# Fitting a helical minibinder to a Deinococcus SCP2 protein

A lone arginine supplied the only charged side chain in a binding site otherwise made of leucine, alanine, proline and threonine. The site belonged to an SCP2 domain-containing protein from Deinococcus, the target for a 66-residue minibinder. Every structure and binding effect described here was computed by a prediction model rather than measured.

Target sequence: MQRVTPPLRFSAAQLQDVLGRVYAEVGDEPQAAVLGTRRLTLAFAFSEPELHLTVDGRSGQAVVRVGADAPAPDLTFYLAGENIDRFWRGDLNPLTALAAGQLRIEGPLLTALALAPALPALQARYRDLTAVWRAPPR

Starting binder: HPLTKEEKLEILERKVEEIFRKAEEEYEEEKEKGEVDEEELEEDMEPLEEAKSKFYYLIREEYRRQ

Along the binder's first helix, L12, K15, V16, I19 and F20 covered target residues L95, T96, L98 and A99. Farther on, K22, A23 and E26 met the target's P108–L110 stretch. From the second helix, D44 paired with the target's arginine, R38, while M45, P47 and L48 lay against the patch formed by target L110, L113 and A114.

Each round applied substitutions to the incumbent, the best design so far.

## Round 1: K15R+D44N

K15R+D44N sharply reduced predicted binding. K15 had rested on target A99, while D44 had formed a salt bridge with target R38 and touched L110. Removing the acid's charge may have been the cost, but the variant could not be placed reliably on the target.

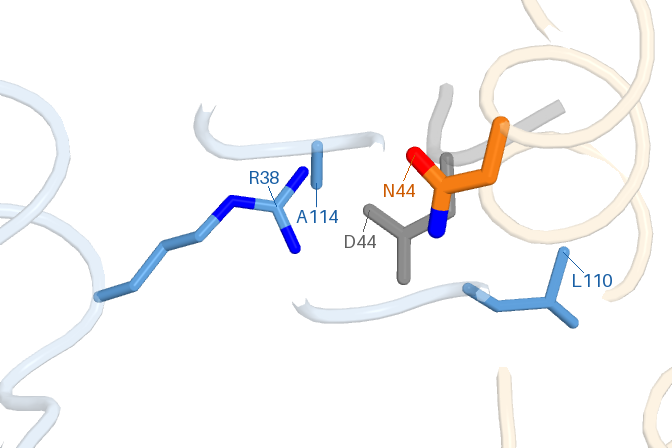
D44N near target R38, L110 and A114, with the old side chain gray, the new one orange and target residues blue. Only one of the repeated predictions is pictured each time, with dashes for its possible hydrogen bonds; only those that persist from model to model count as bonds in the text.

## Round 2: E40Y+P47A

With E40Y+P47A in the second helix, predicted binding was essentially unchanged. E40 had only grazed target R38; tyrosine lay against it and hydrogen-bonded to the target's T37 backbone. Alanine kept proline's contact with target A114. Packing elsewhere was both gained and lost, and the starting design remained the incumbent.

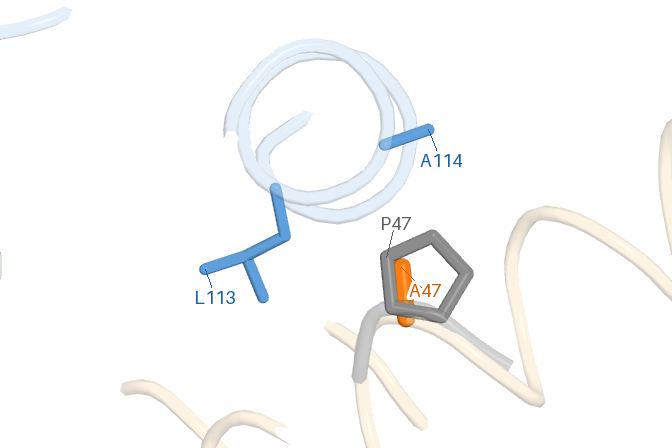
P47A beside target L113 and A114.

## Round 3: E26S+F55D

E26S+F55D scored far below the incumbent, leaving no dependable bound structure. E26 had hydrogen-bonded to the backbone of target L109 and L110, which serine was probably too short to reach. F55D also put a charge near the target's nonpolar L95, so either substitution could have contributed.

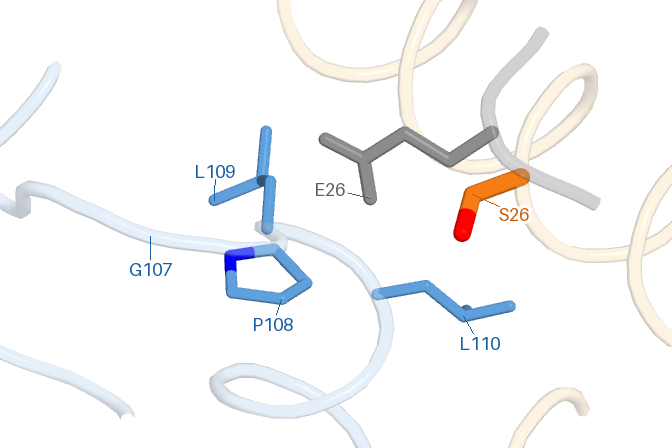
E26S with target G107, P108, L109 and L110.

## Round 4: E26D+P47I

Predicted affinity rose with E26D+P47I, and both substitutions were carried forward. The shorter aspartate gave up packing against target L109 but kept the P108 contact and the backbone hydrogen bonds. Isoleucine reached target P117 as well as A114, and probably suited a helix better than proline.

Elsewhere, binder I19, Y27 and E40 gained contacts with target A99, L110 and R38, respectively, while L48 lost target L113. Neither substitution could be credited alone.

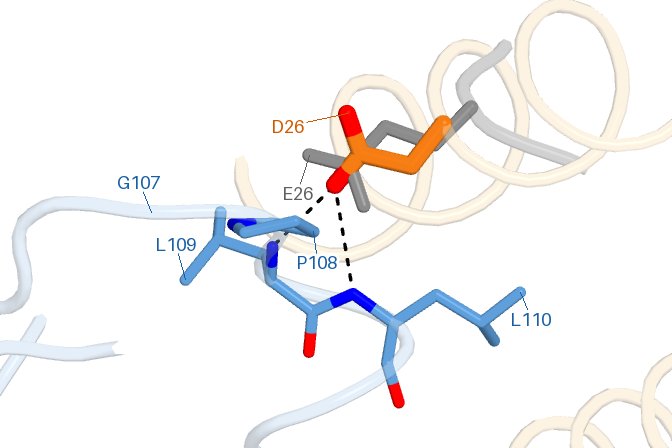
E26D beside target G107, P108, L109 and L110.

## Round 5: F20A+K22S

The modelled interaction became much weaker with F20A+K22S, and the binder's position became uncertain. F20 had covered target L95, and K22 had leaned on target L109. Lysine's long hydrocarbon stem can pack against leucine, so both truncations plausibly removed useful nonpolar surface.

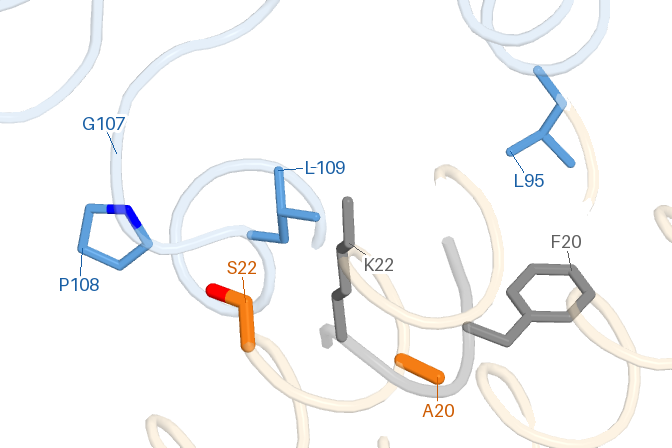
F20A+K22S with target L95, G107, P108 and L109.

## Round 6: K22W+Y27I

K22W+Y27I had a strongly negative predicted effect. These first-helix positions had touched target L109 and L110, respectively. Both replacements were hydrophobic, suggesting a problem of shape, although there was no trustworthy complex to inspect.

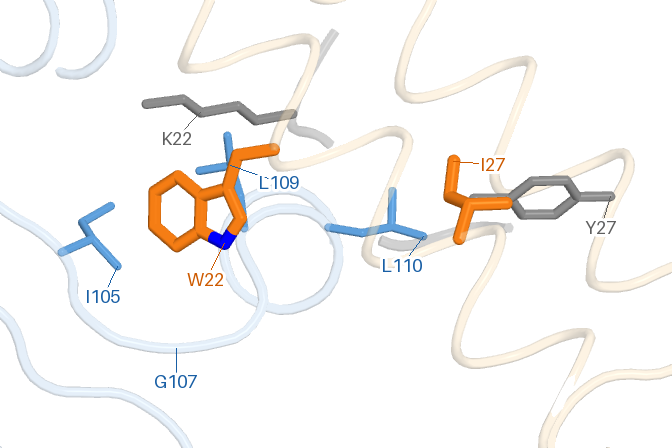
K22W+Y27I near target I105, G107, L109 and L110.

## Round 7: D26T+Y27Q

Predicted affinity fell steeply with D26T+Y27Q, and no clear binding arrangement emerged. Threonine probably could not reproduce aspartate's hydrogen bonds to the target backbone, while glutamine replaced the aromatic ring against target L110 with a polar amide.

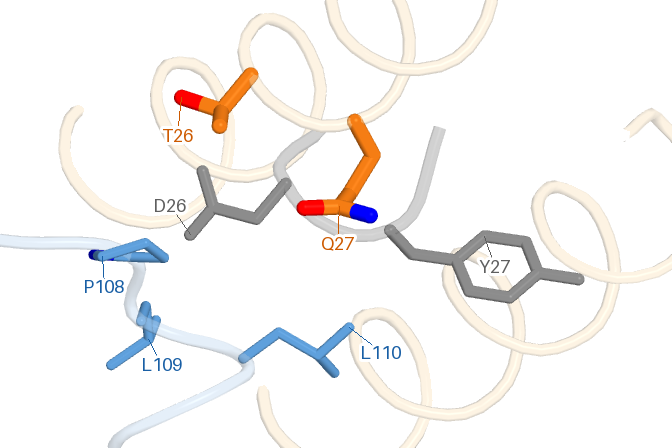
D26T+Y27Q beside target P108, L109 and L110.

## Round 8: E40M+D44Y

E40M+D44Y greatly reduced predicted binding. In the incumbent, both acids formed salt bridges with target R38, and D44 also touched target L110 and A114. The new contacts could not be established, but neutral replacements would have deprived the arginine of these charge partners.

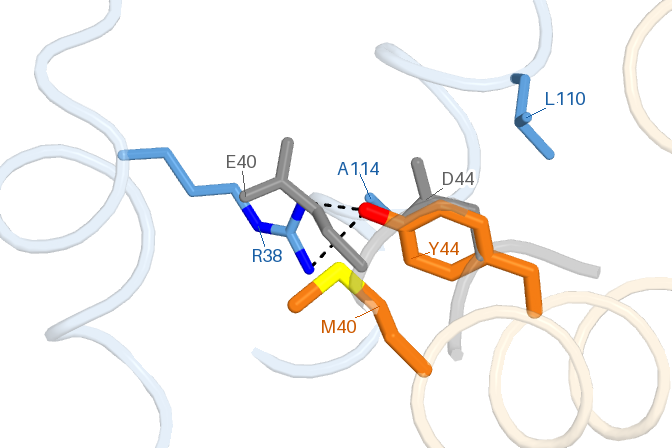
E40M+D44Y with target R38, L110 and A114.

## Round 9: F20Y+I47Q

F20Y+I47Q scored far below the incumbent and gave no reliable placement. Tyrosine added a hydroxyl to the ring that had met target L95, and glutamine replaced the isoleucine against target A114 and P117. Both introduced polar groups where the target probably offered little hydrogen bonding in return.

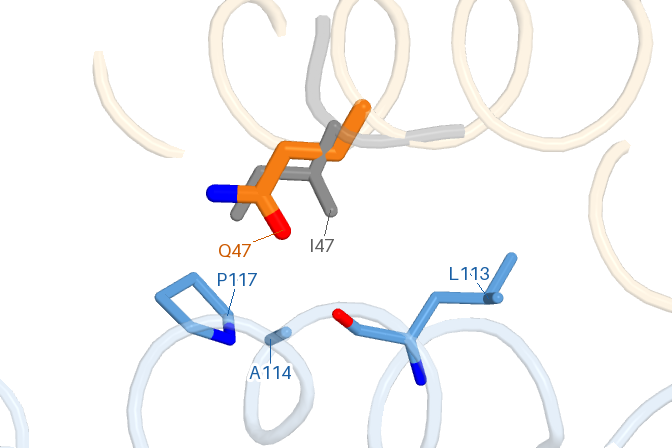
I47Q near target L113, A114 and P117.

## Round 10: L12I+L41Y

L12I+L41Y made the modelled interaction much weaker. L12 had rested against target T96, while L41, in the second helix, had only brushed target L110. These modest contacts did not explain so large a loss, and the variant's bound geometry was unresolved.

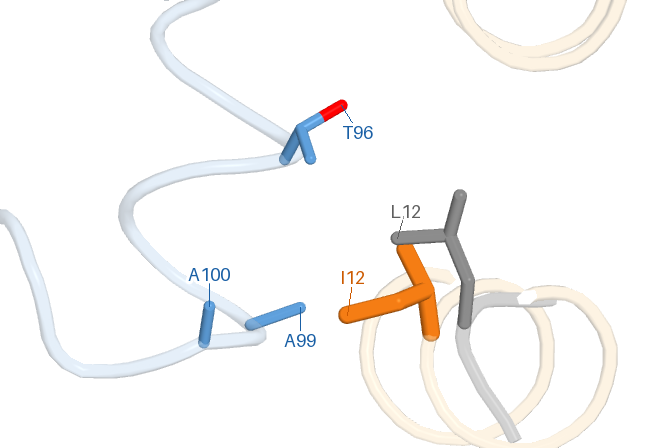
L12I beside target T96, A99 and A100.

## Round 11: A23L+I47E

For A23L+I47E, the predicted effect was strongly negative. The small A23 had nestled against target L109 and L110, where leucine may have been too bulky. Glutamate meanwhile brought a charge to the position facing target A114 and P117. Without a convincing complex, both explanations remained tentative.

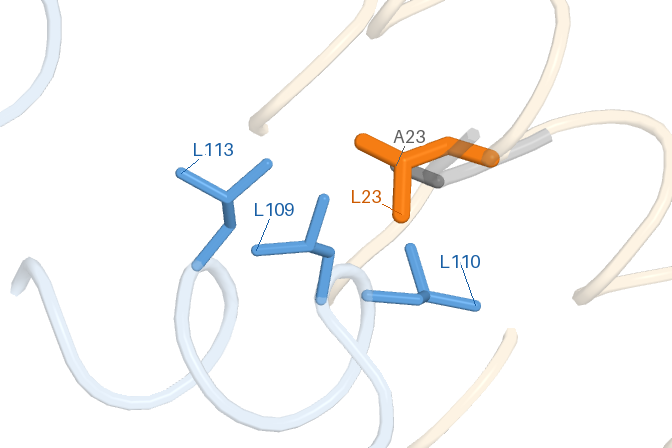
A23L laid onto the earlier design's pose, with target L109, L110 and L113.

## Round 12: D26N+M45L

Predicted binding dropped sharply with D26N+M45L, and the new contacts were indeterminate. Asparagine kept aspartate's size but lost its charge, possibly making it a poorer partner for the backbone of target L109 and L110. The branched leucine replacing M45, near target L110, could also have mattered.

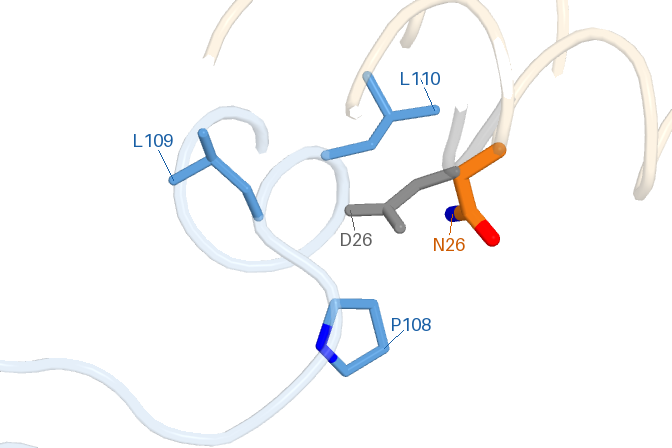
D26N with target P108, L109 and L110.

## Round 13: K15R+D44N

Tried again on the newer incumbent, K15R+D44N scored far below it. K15 had still touched target A99, and D44 had still paired with target R38. As in round 1, the model found no credible placement, even though this incumbent also offered E40 as a partner for the arginine.

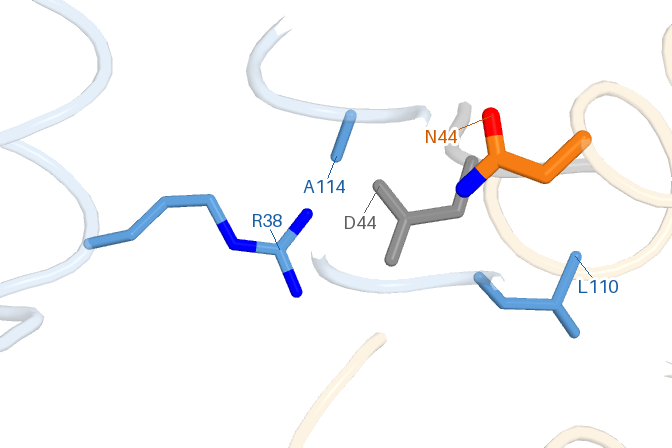
D44N beside target R38, L110 and A114.

## Round 14: E30F+V36M

E30F+V36M greatly improved predicted binding and became the incumbent. Neither original residue had made steady contact with the target. F30, on the first helix, now packed against target P108, while M36, in the connecting loop, just brushed target R38. Binder D26 also gained packing against target L110.

Aromatic rings often sit favorably against proline, making F30 the likelier contributor, though no variant separated the two substitutions.

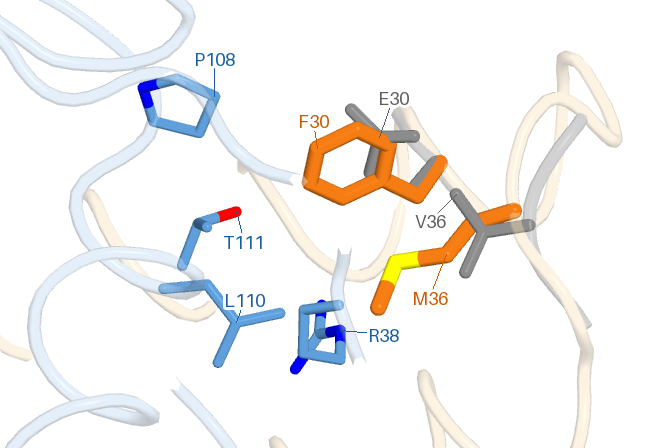
E30F+V36M with target R38, P108, L110 and T111.

## Round 15: L12I+M45Y

L12I+M45Y left predicted affinity about level and was not kept. Isoleucine only skimmed target T96 and A99, and Y45 stayed as marginal to target L110 as methionine had been. F30 gained contact with target L110, while I19 lost target A99. Tolerance of L12I cast suspicion on L41Y in round 10, although the incumbent had since changed.

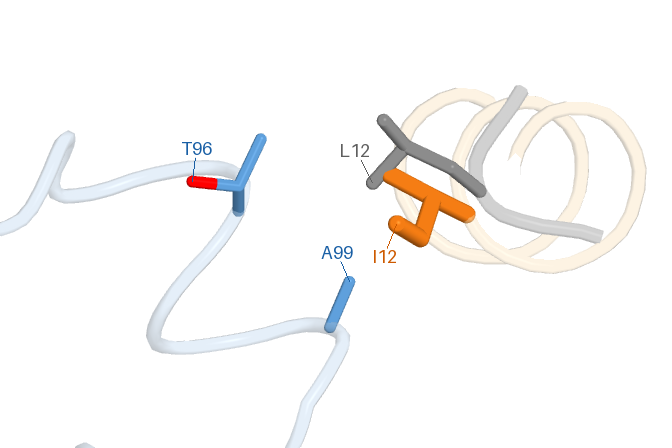
L12I near target T96 and A99.

## Round 16: R14A+K15R

R14A+K15R scored about the same as the incumbent, which stayed in place. Position 14 had no lasting target contact before or after. R15 preserved the packing against target A99 and added a hydrogen bond to its backbone. This suggested that D44N had driven the losses in rounds 1 and 13, albeit in different backgrounds.

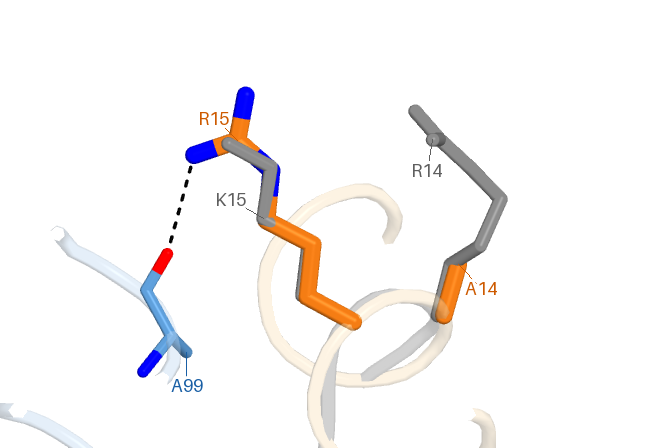
R14A+K15R beside target A99.

## Round 17: P2I+L58I

Predicted binding was effectively unchanged by P2I+L58I, and neither substitution was retained. Position 2, in the opening loop, and position 58, in the second helix, stayed out of the interface with either side chain.

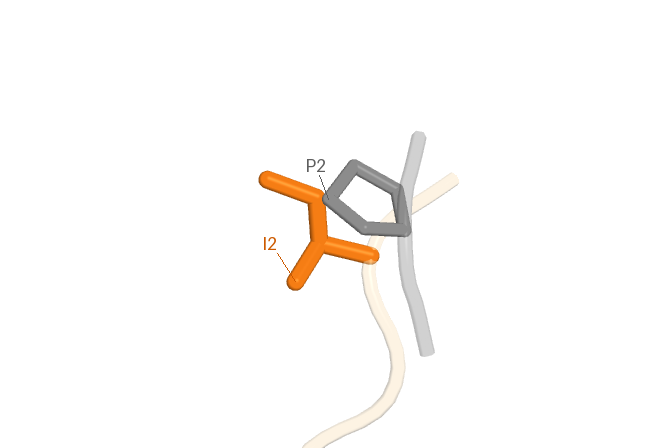
P2I, with no target residue close enough to be drawn.

## Round 18: D44Q+F55R

Predicted affinity fell steeply with D44Q+F55R. Glutamine still touched target L110 but lost the R38 salt bridge and the A114 contact. Position 55 remained in glancing contact with target L95. Binder E40 stopped packing against target R38, and A23 lost target L109 and L110, although I19, F30 and I47 gained contacts. The missing charge at position 44 was a plausible cause, with F55R not excluded.

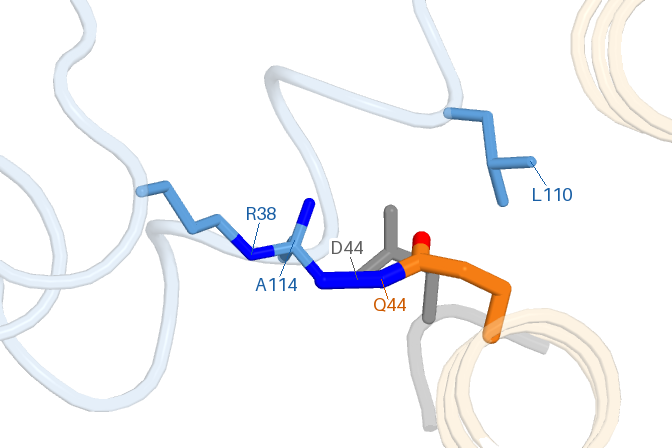
D44Q with target R38, L110 and A114.

## The final design and what the target wanted

The best design came from round 14. It carried E26D+E30F+V36M+P47I and scored far above the start, with a confidently predicted interface.

Final binder: HPLTKEEKLEILERKVEEIFRKAEEDYEEFKEKGEMDEEELEEDMEILEEAKSKFYYLIREEYRRQ

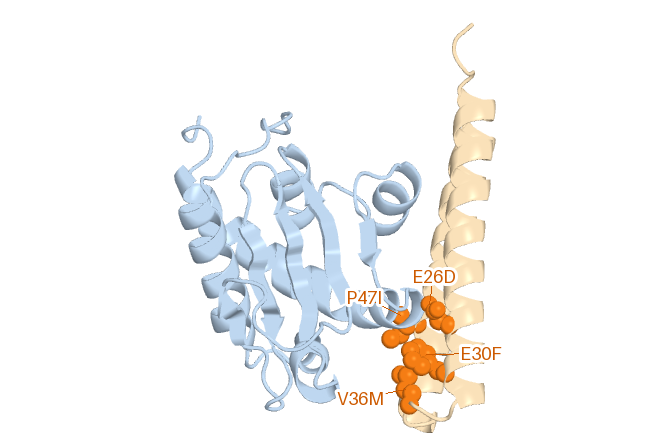
The final complex, with the target pale blue, the binder pale orange and side chains that differ from the start as orange spheres.

The predictions favored broad nonpolar packing with precisely placed acids. On the binder's first helix, that meant hydrophobic V16, I19 and F20 over the target's L95–A99 stretch, then a long-stemmed K22 and a small A23 against target L109. An acid at position 26 engaged the backbone of target L109 and L110, while aromatic Y27 and F30 covered target L110 and P108. On the second helix, the favored design had acids at positions 40 and especially 44 facing target R38, with hydrophobic I47 against target A114 and P117 and L48 against L110.

Because substitutions came in pairs, individual warnings remained inferences. The predictions argued against neutralizing positions 26 or 44, making position 47 polar, enlarging A23, or disturbing the packing of F20, K22 and Y27. Positions 2, 12, 14, 15, 45 and 58 tolerated the substitutions tried in the final background, but with no clear gain in predicted binding.